Target, a G-type lysozyme inhibitor from Pseudomonadota: MKPSAFLCAALLFAGLGSLHAEGVRKAIQFPKGQSSATLAASVVRGETDRYDITANAGQTMTVSISSKEENAAFTIYQPGYKSVVDDGVPTITGPTLAGAGEGEDAMKWEGPLPASGKYLIEVGGTRGSASYKLTVTIK

Starting nanobody: QVQLQESGGGLVQAGGSLRLSCAASGNIRNFRFMGWYRQAPGKEREFVAGILQFGEYYADSVKGRFTISRDNAKNTVYLQMNSLKPEDTAVYYCAAIPNGSLEKYWGQGTQVTVSS

The predicted pose of the binder on its target:
Amino acid sequence: MKPSAFLCAALLFAGLGSLHAEGVRKAIQFPKGQSSATLAASVVRGETDRYDITANAGQTMTVSISSKEENAAFTIYQPGYKSVVDDGVPTITGPTLAGAGEGEDAMKWEGPLPASGKYLIEVGGTRGSASYKLTVTIK
Amino acid sequence: QVQLQESGGGLVQAGGSLRLSCAASGNIRNFRFMGWYRQAPGKEREFVAGILQFGEYYADSVKGRFTISRDNAKNTVYLQMNSLKPEDTAVYYCAAIPNGSLEKYWGQGTQVTVSS
């Protein structure tokens, strides 16, 4: 019984019809007994990494992102956002959190959550590809 | 209302270059998408290139030849078209989508003609 090298399932971005410019898509999970997680990743120019997290109205969330060249940022969409592909361009629409909206290039956000449900944190590079750490805390 | 005005079209020989401009009324920082589409005679309008907050997107047929960019101070998006081919002949349209919306606004179009 071999442990294994079965982690190469990944690759199939290419054959599947095909959203171009997709990055990582992942649910944020806190380590056991914790209310915070930090992840490190890289996002390629023209792609975004998408992280979801379920939370309740009234909880306080903190999101911060760091990168060596200060070239990573995020947008946070509230529950009820929609993900569509318009002419091959992946697009997320819906209400955002004030201070972490589209075009604001937020690198830090803190505040009470206005709704219960699944929030989406979309991370991208502001000047090409970026390596970053993203920290999310909910209390 | 969003108003978009394209310019820079014209006649060019194959292998040549053109730069299209799309000037927007209002502040283009308020658009989550600005981009270019084209329509050749007898064909449906097709996506060419687009720019969003975190990146640029290109149709496969133009990758490596066309570059989209924006100048926020001039409220203008550009399409630099290099290595033009006769099959690039079309009316080119600018499009924009405001932040928080799905509604796409269109310019009136500019003709690009590439002769061999």

The site combines target strands, including Ala73–Thr75, Val89–Thr93 and Glu122–Gly125, with loops carrying Arg45, Asp87 and the acidic stretch from Glu102 to Asp105. Numbering runs sequentially along each chain, not by an antibody scheme. Every structure and binding outcome here is computed, and none is measured.

## Design 1: R32K

Is the R32K variant worse at binding than the running best, our starting nanobody?

Result: No, they are predicted to be comparable. In CDR1, Arg32 rests against the target's Glu102. Lysine keeps that contact and adds a salt bridge, to no clear benefit, so arginine stays.

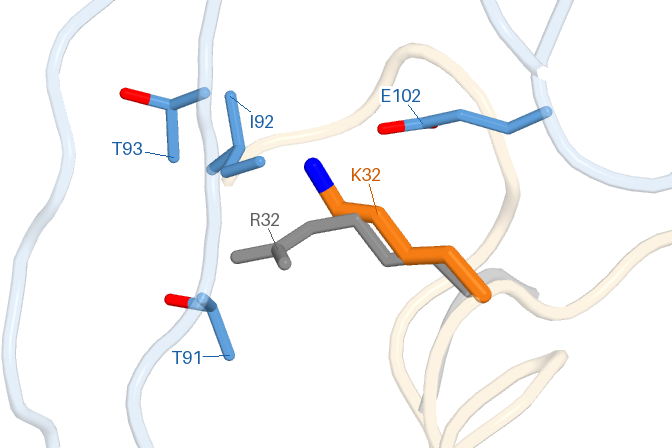
R32K near the target's Thr91–Thr93 and Glu102, with the old side chain gray, the new one orange and target residues blue. Dashes in these pictures mark polar contacts in a single prediction; the discussion ignores those that don't recur across predictions.

## Design 2: G100V

Does G100V make this a better or a worse binder?

Result: Neither, by prediction. The backbone of CDR3's Gly100 hydrogen-bonds to the target's Glu102, whereas valine makes no lasting contact. Gains and losses elsewhere may balance out. Glycine stays.

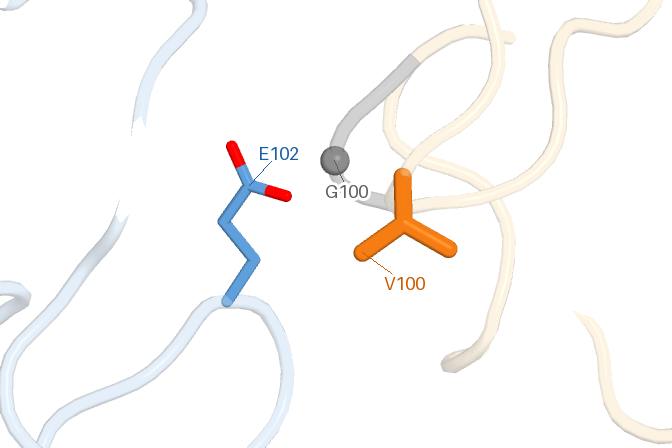
G100V beside the target's Glu102.

## Design 3: L102N

After L102N, how well does the nanobody bind?

Result: About as well as before, the model suggests. CDR3's Leu102 leans on the target's Thr93, which asparagine only grazes. That contact seems dispensable, but the edit is not kept.

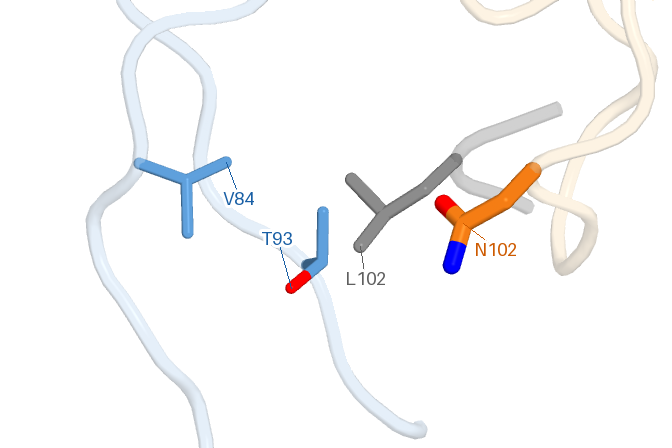
L102N with the target's Val84 and Thr93.

## Design 4: G55S

Should we worry that G55S might wreck binding?

Result: No, it is predicted to enhance it, and this becomes the running best. In CDR2, Gly55 brushes the target's Gly46, and serine brushes Thr48 as well. The binder's Phe33, Gln53 and Glu56 gain contacts with the target's Val89, Glu102 and Gly46 respectively, while its Gly100 and Leu102 lose theirs. Serine may help by settling the loop.

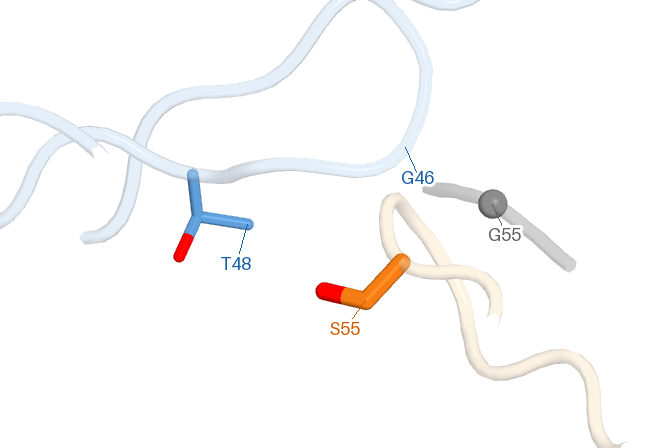
G55S near the target's Gly46 and Thr48.

## Design 5: Y57K

With Y57K, is binding tightened or loosened?

Result: Loosened, in the prediction. CDR2's Tyr57 lies against the target's Val89 and Pro90. Lysine leaves them for glancing contacts with His20–Glu22 and Gly46, and the binder's Glu56 loses its hold on Gly46. The nonpolar patch probably suits a ring better than a flexible, charged chain. Tyrosine stays.

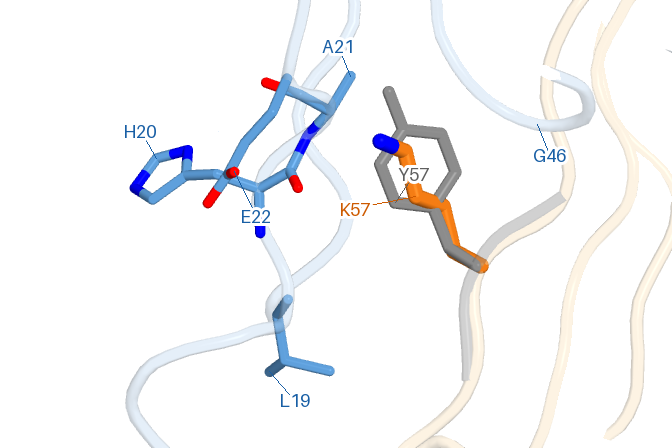
Y57K with the target's Leu19–Glu22 and Gly46, the old binder laid onto the new pose.

## Design 6: E56Y

Is the E56Y variant a weaker or stronger partner for the target?

Result: Weaker, as modelled. Tyrosine preserves Glu56's packing and backbone hydrogen bond with the target's Gly46, but not its salt bridge to Arg45. The binder's Tyr37 also loses a hydrogen bond to the target's Asp87. The negative charge seems to matter, and glutamate stays.

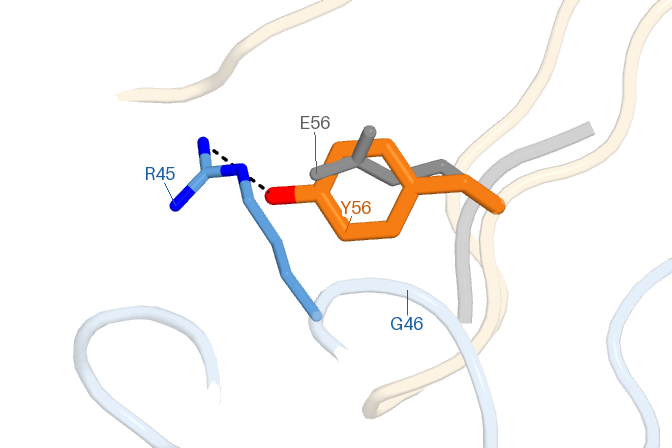
E56Y beside the target's Arg45 and Gly46.

## Design 7: R32N

Does R32N bind less well than the running best?

Result: No, the predictions are comparable. Asparagine gives up the target's Glu102, instead touching Thr91 and hydrogen-bonding to the Ile92 backbone. A neutral polar residue can apparently find compensating partners here. The edit is not kept.

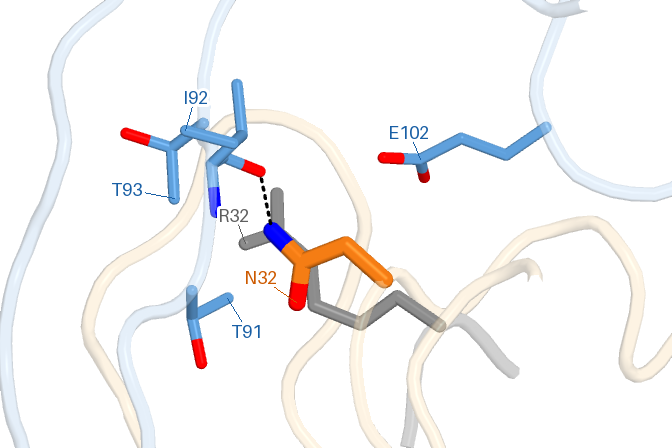
R32N with the target's Thr91–Thr93 and Glu102.

## Design 8: N99L

Would you judge that N99L gives a better or a worse binder?

Result: A better one, by prediction, and it is carried forward. CDR3's Asn99 hardly reaches the target's Glu102, while leucine fits against it. Glutamate has nonpolar carbons beneath its charged tip, which leucine plausibly covers.

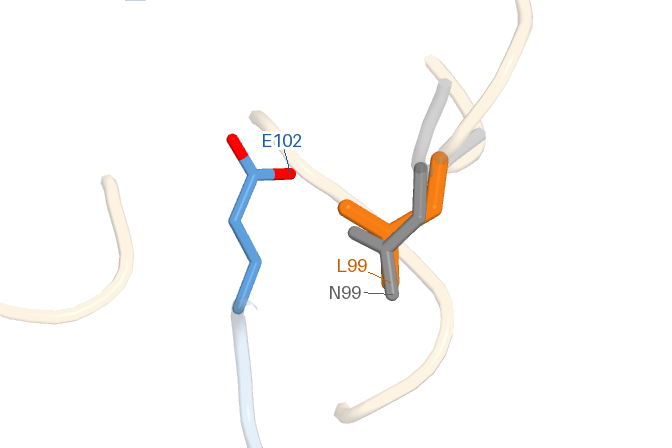
N99L beside the target's Glu102.

## Design 9: R32P

How well does the nanobody bind after R32P?

Result: Far less well, the model predicts. In the running best, Arg32 touches the target's Thr91 and forms a salt bridge with Glu102. Proline only skims Glu102, and the binder's Gln53, Phe54 and Leu99 each lose a contact. With no polar side chain and a constrained backbone, proline may unsettle neighbouring loops. Arginine stays.

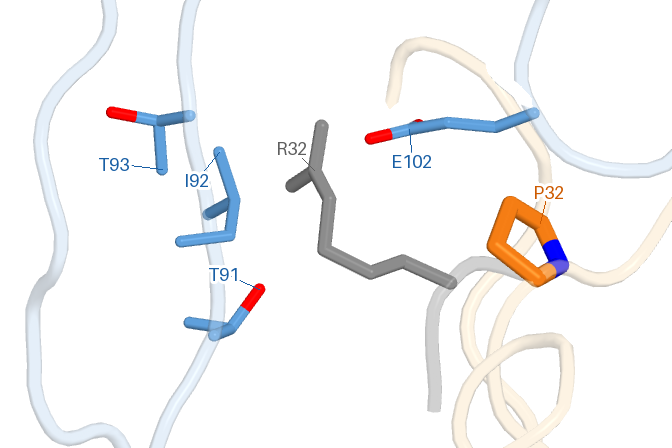
R32P near the target's Thr91–Thr93 and Glu102.

## Design 10: Q53Y

Is there reason to fear that Q53Y will spoil binding?

Result: Yes, binding is predicted to worsen greatly. CDR2's Gln53 hydrogen-bonds to the target's Thr75, Asp105 and Gly103 backbone. Tyrosine still lies against Glu102 and Gly103, but trades those bonds for one to Glu102. A slim amide that both donates and accepts hydrogen bonds seems to fit where a bulky ring does not. Glutamine stays.

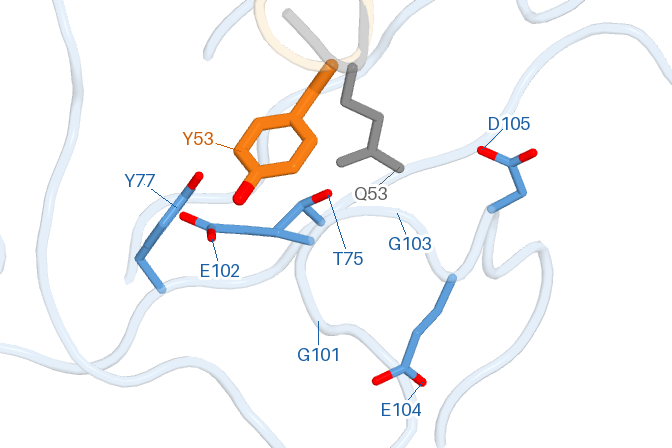
Q53Y with the target's Thr75, Tyr77 and Gly101–Asp105.

## Design 11: I97L

Does I97L tighten or loosen binding?

Result: It tightens it, by the look of the model, and is kept. CDR3's Ile97 just grazes the target's Asp86, and leucine has no persistent contact, so the contacts do not explain the gain.

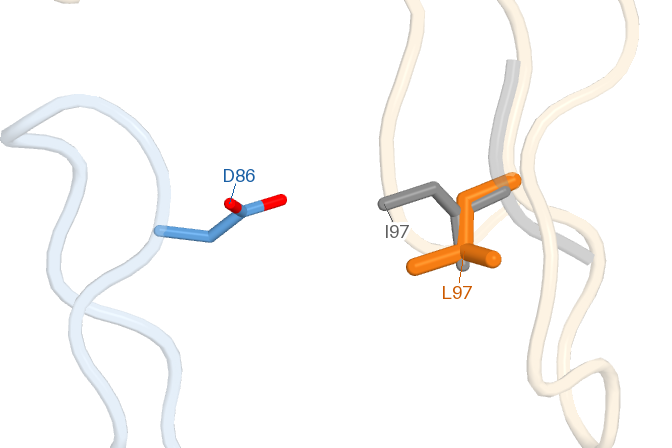
I97L near the target's Asp86.

## Design 12: G100S

Does G100S make a weaker or stronger partner?

Result: Stronger, as computed, giving a new running best. Neither glycine nor serine holds a steady target contact here. Serine might restrain CDR3, though valine brought no gain in an earlier background, so the cause is uncertain.

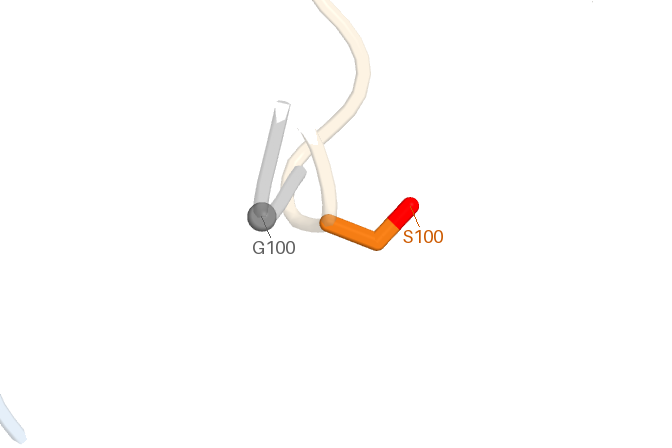
G100S, with no target residue close enough to draw.

## Design 13: P98L

Is the P98L variant worse at binding than the running best?

Result: Yes, far worse in the prediction. Neither side chain makes lasting contact with the target, yet CDR1's Arg29 loses its salt bridge to the target's Asp105. Proline's rigidity may shape CDR3 and support the adjacent loop, and it stays.

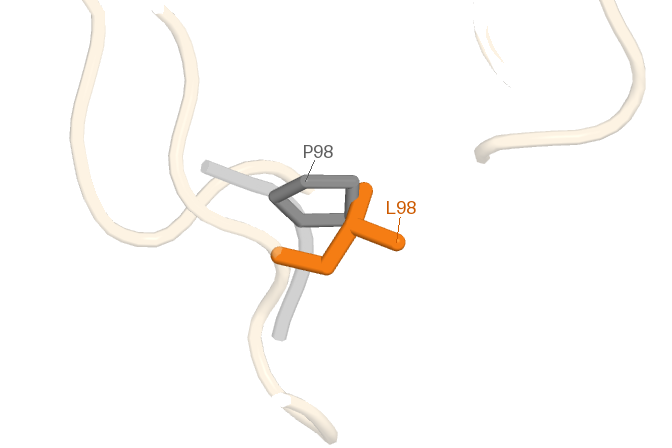
P98L, with no target residue near enough to be shown.

## Design 14: L52P

Would L52P turn this into a better or a worse binder?

Result: A worse one, the model says. CDR2's Leu52 meets the target's Thr91, and proline adds Val89. However, the binder's Arg29 loses its bonds to the target's Gly103 and Asp105, and Arg32 loses its salt bridge to Glu102. New contacts elsewhere apparently cannot compensate, so leucine stays.

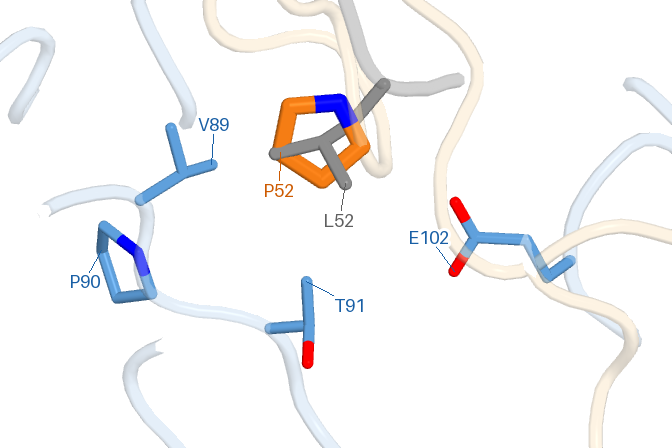
L52P with the target's Val89–Thr91 and Glu102.

## Design 15: R32I

After R32I, how well does the nanobody bind?

Result: Much less well, by prediction. Arg32 now touches the target's Thr93 and pairs with Glu102, while isoleucine meets only Thr91. Since lysine and asparagine are tolerated, albeit in earlier backgrounds, polarity may matter more here than charge alone. Arginine stays.

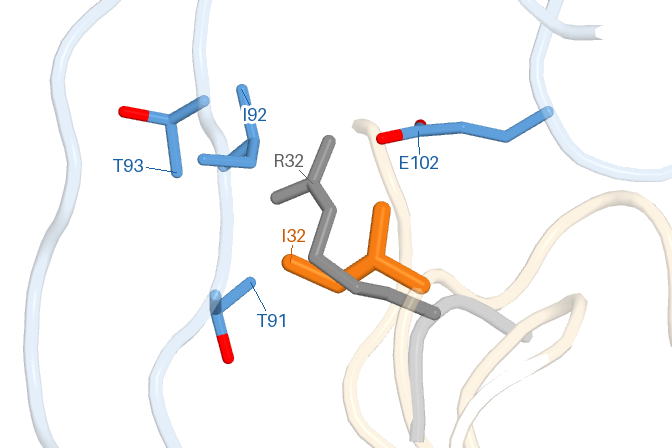
R32I beside the target's Thr91–Thr93 and Glu102.

## Design 16: Y57F

Should we be concerned that Y57F might damage binding?

Result: No, it seems to leave predicted binding alone. Phenylalanine covers the target's Val89 and Pro90 just as tyrosine does, suggesting that the ring matters and the hydroxyl is optional. The edit is not kept.

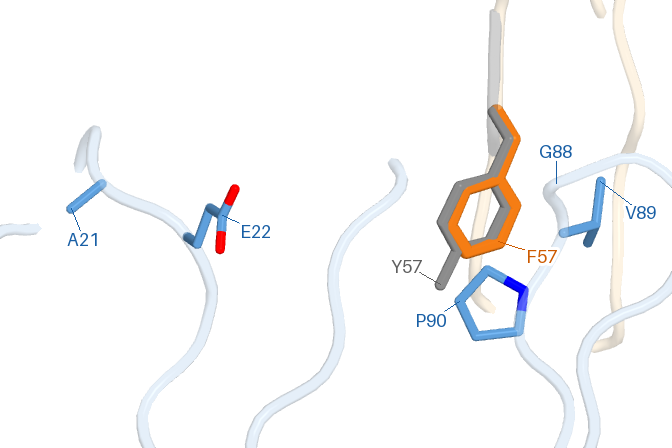
Y57F with the target's Ala21, Glu22 and Gly88–Pro90.

## Design 17: F33I

With F33I, is binding tightened or loosened?

Result: Loosened, as modelled. CDR1's Phe33 sits against the target's Val89, whereas isoleucine contacts Asp86 instead, probably a poorer match for a nonpolar side chain. Phenylalanine stays.

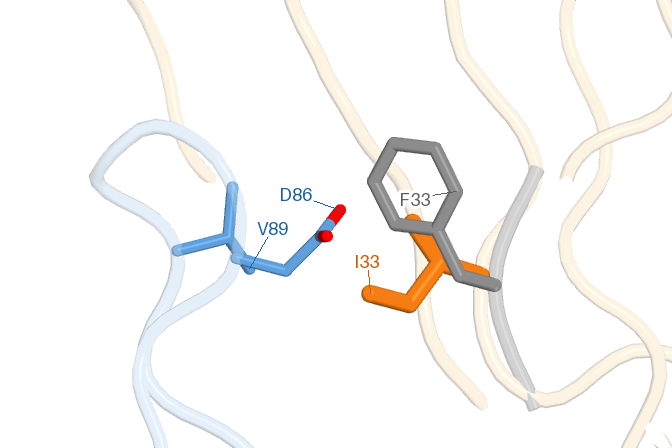
F33I near the target's Asp86 and Val89.

## What the target wants

The overall best is design 12, carrying G55S/I97L/N99L/G100S. It is predicted to bind far better than the start, with a confidently modelled interface.

Its sequence: QVQLQESGGGLVQAGGSLRLSCAASGNIRNFRFMGWYRQAPGKEREFVAGILQFSEYYADSVKGRFTISRDNAKNTVYLQMNSLKPEDTAVYYCAALPLSSLEKYWGQGTQVTVSS

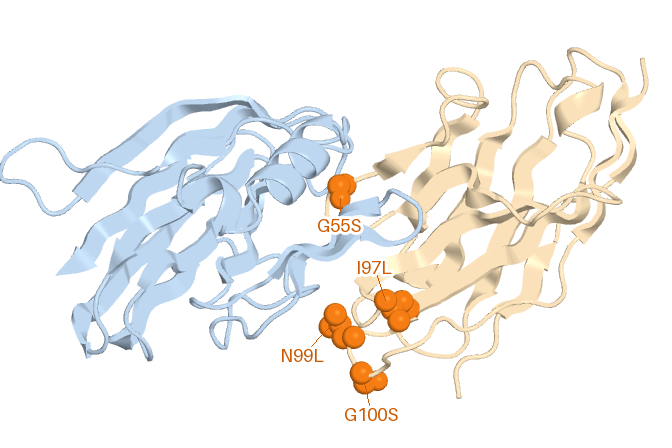
The final complex, target pale blue and binder pale orange, with side chains that differ from the start as orange spheres.

The predictions favor polar and charged partners for the target's loops. The binder's Gln53 supplies an amide to the target's Thr75, Gly103 and Asp105, Glu56 an acid to Arg45, and Arg32 a positive charge to Glu102, although other polar residues can serve at position 32.

They also favor rings at binder positions 33 and 57 against the target's Val89 and Pro90, with Leu52 on Thr91 and Leu99 on Glu102. Ser55, Leu97 and Ser100 help with little or no direct contact, and Pro98 seems to matter indirectly too.

Other binder contacts go untested by edits: Phe54 against the target's strands at Ala73 and Gly124, Phe47 against Val89, Arg29 with Asp105, Tyr37 with Asp87, and Lys104 with Asp86 and Asp87.

In the binder, the predictions argue against proline or isoleucine at 32, proline at 52, tyrosine at 53 or 56, losing the rings at 33 and 57, and replacing Pro98 with leucine.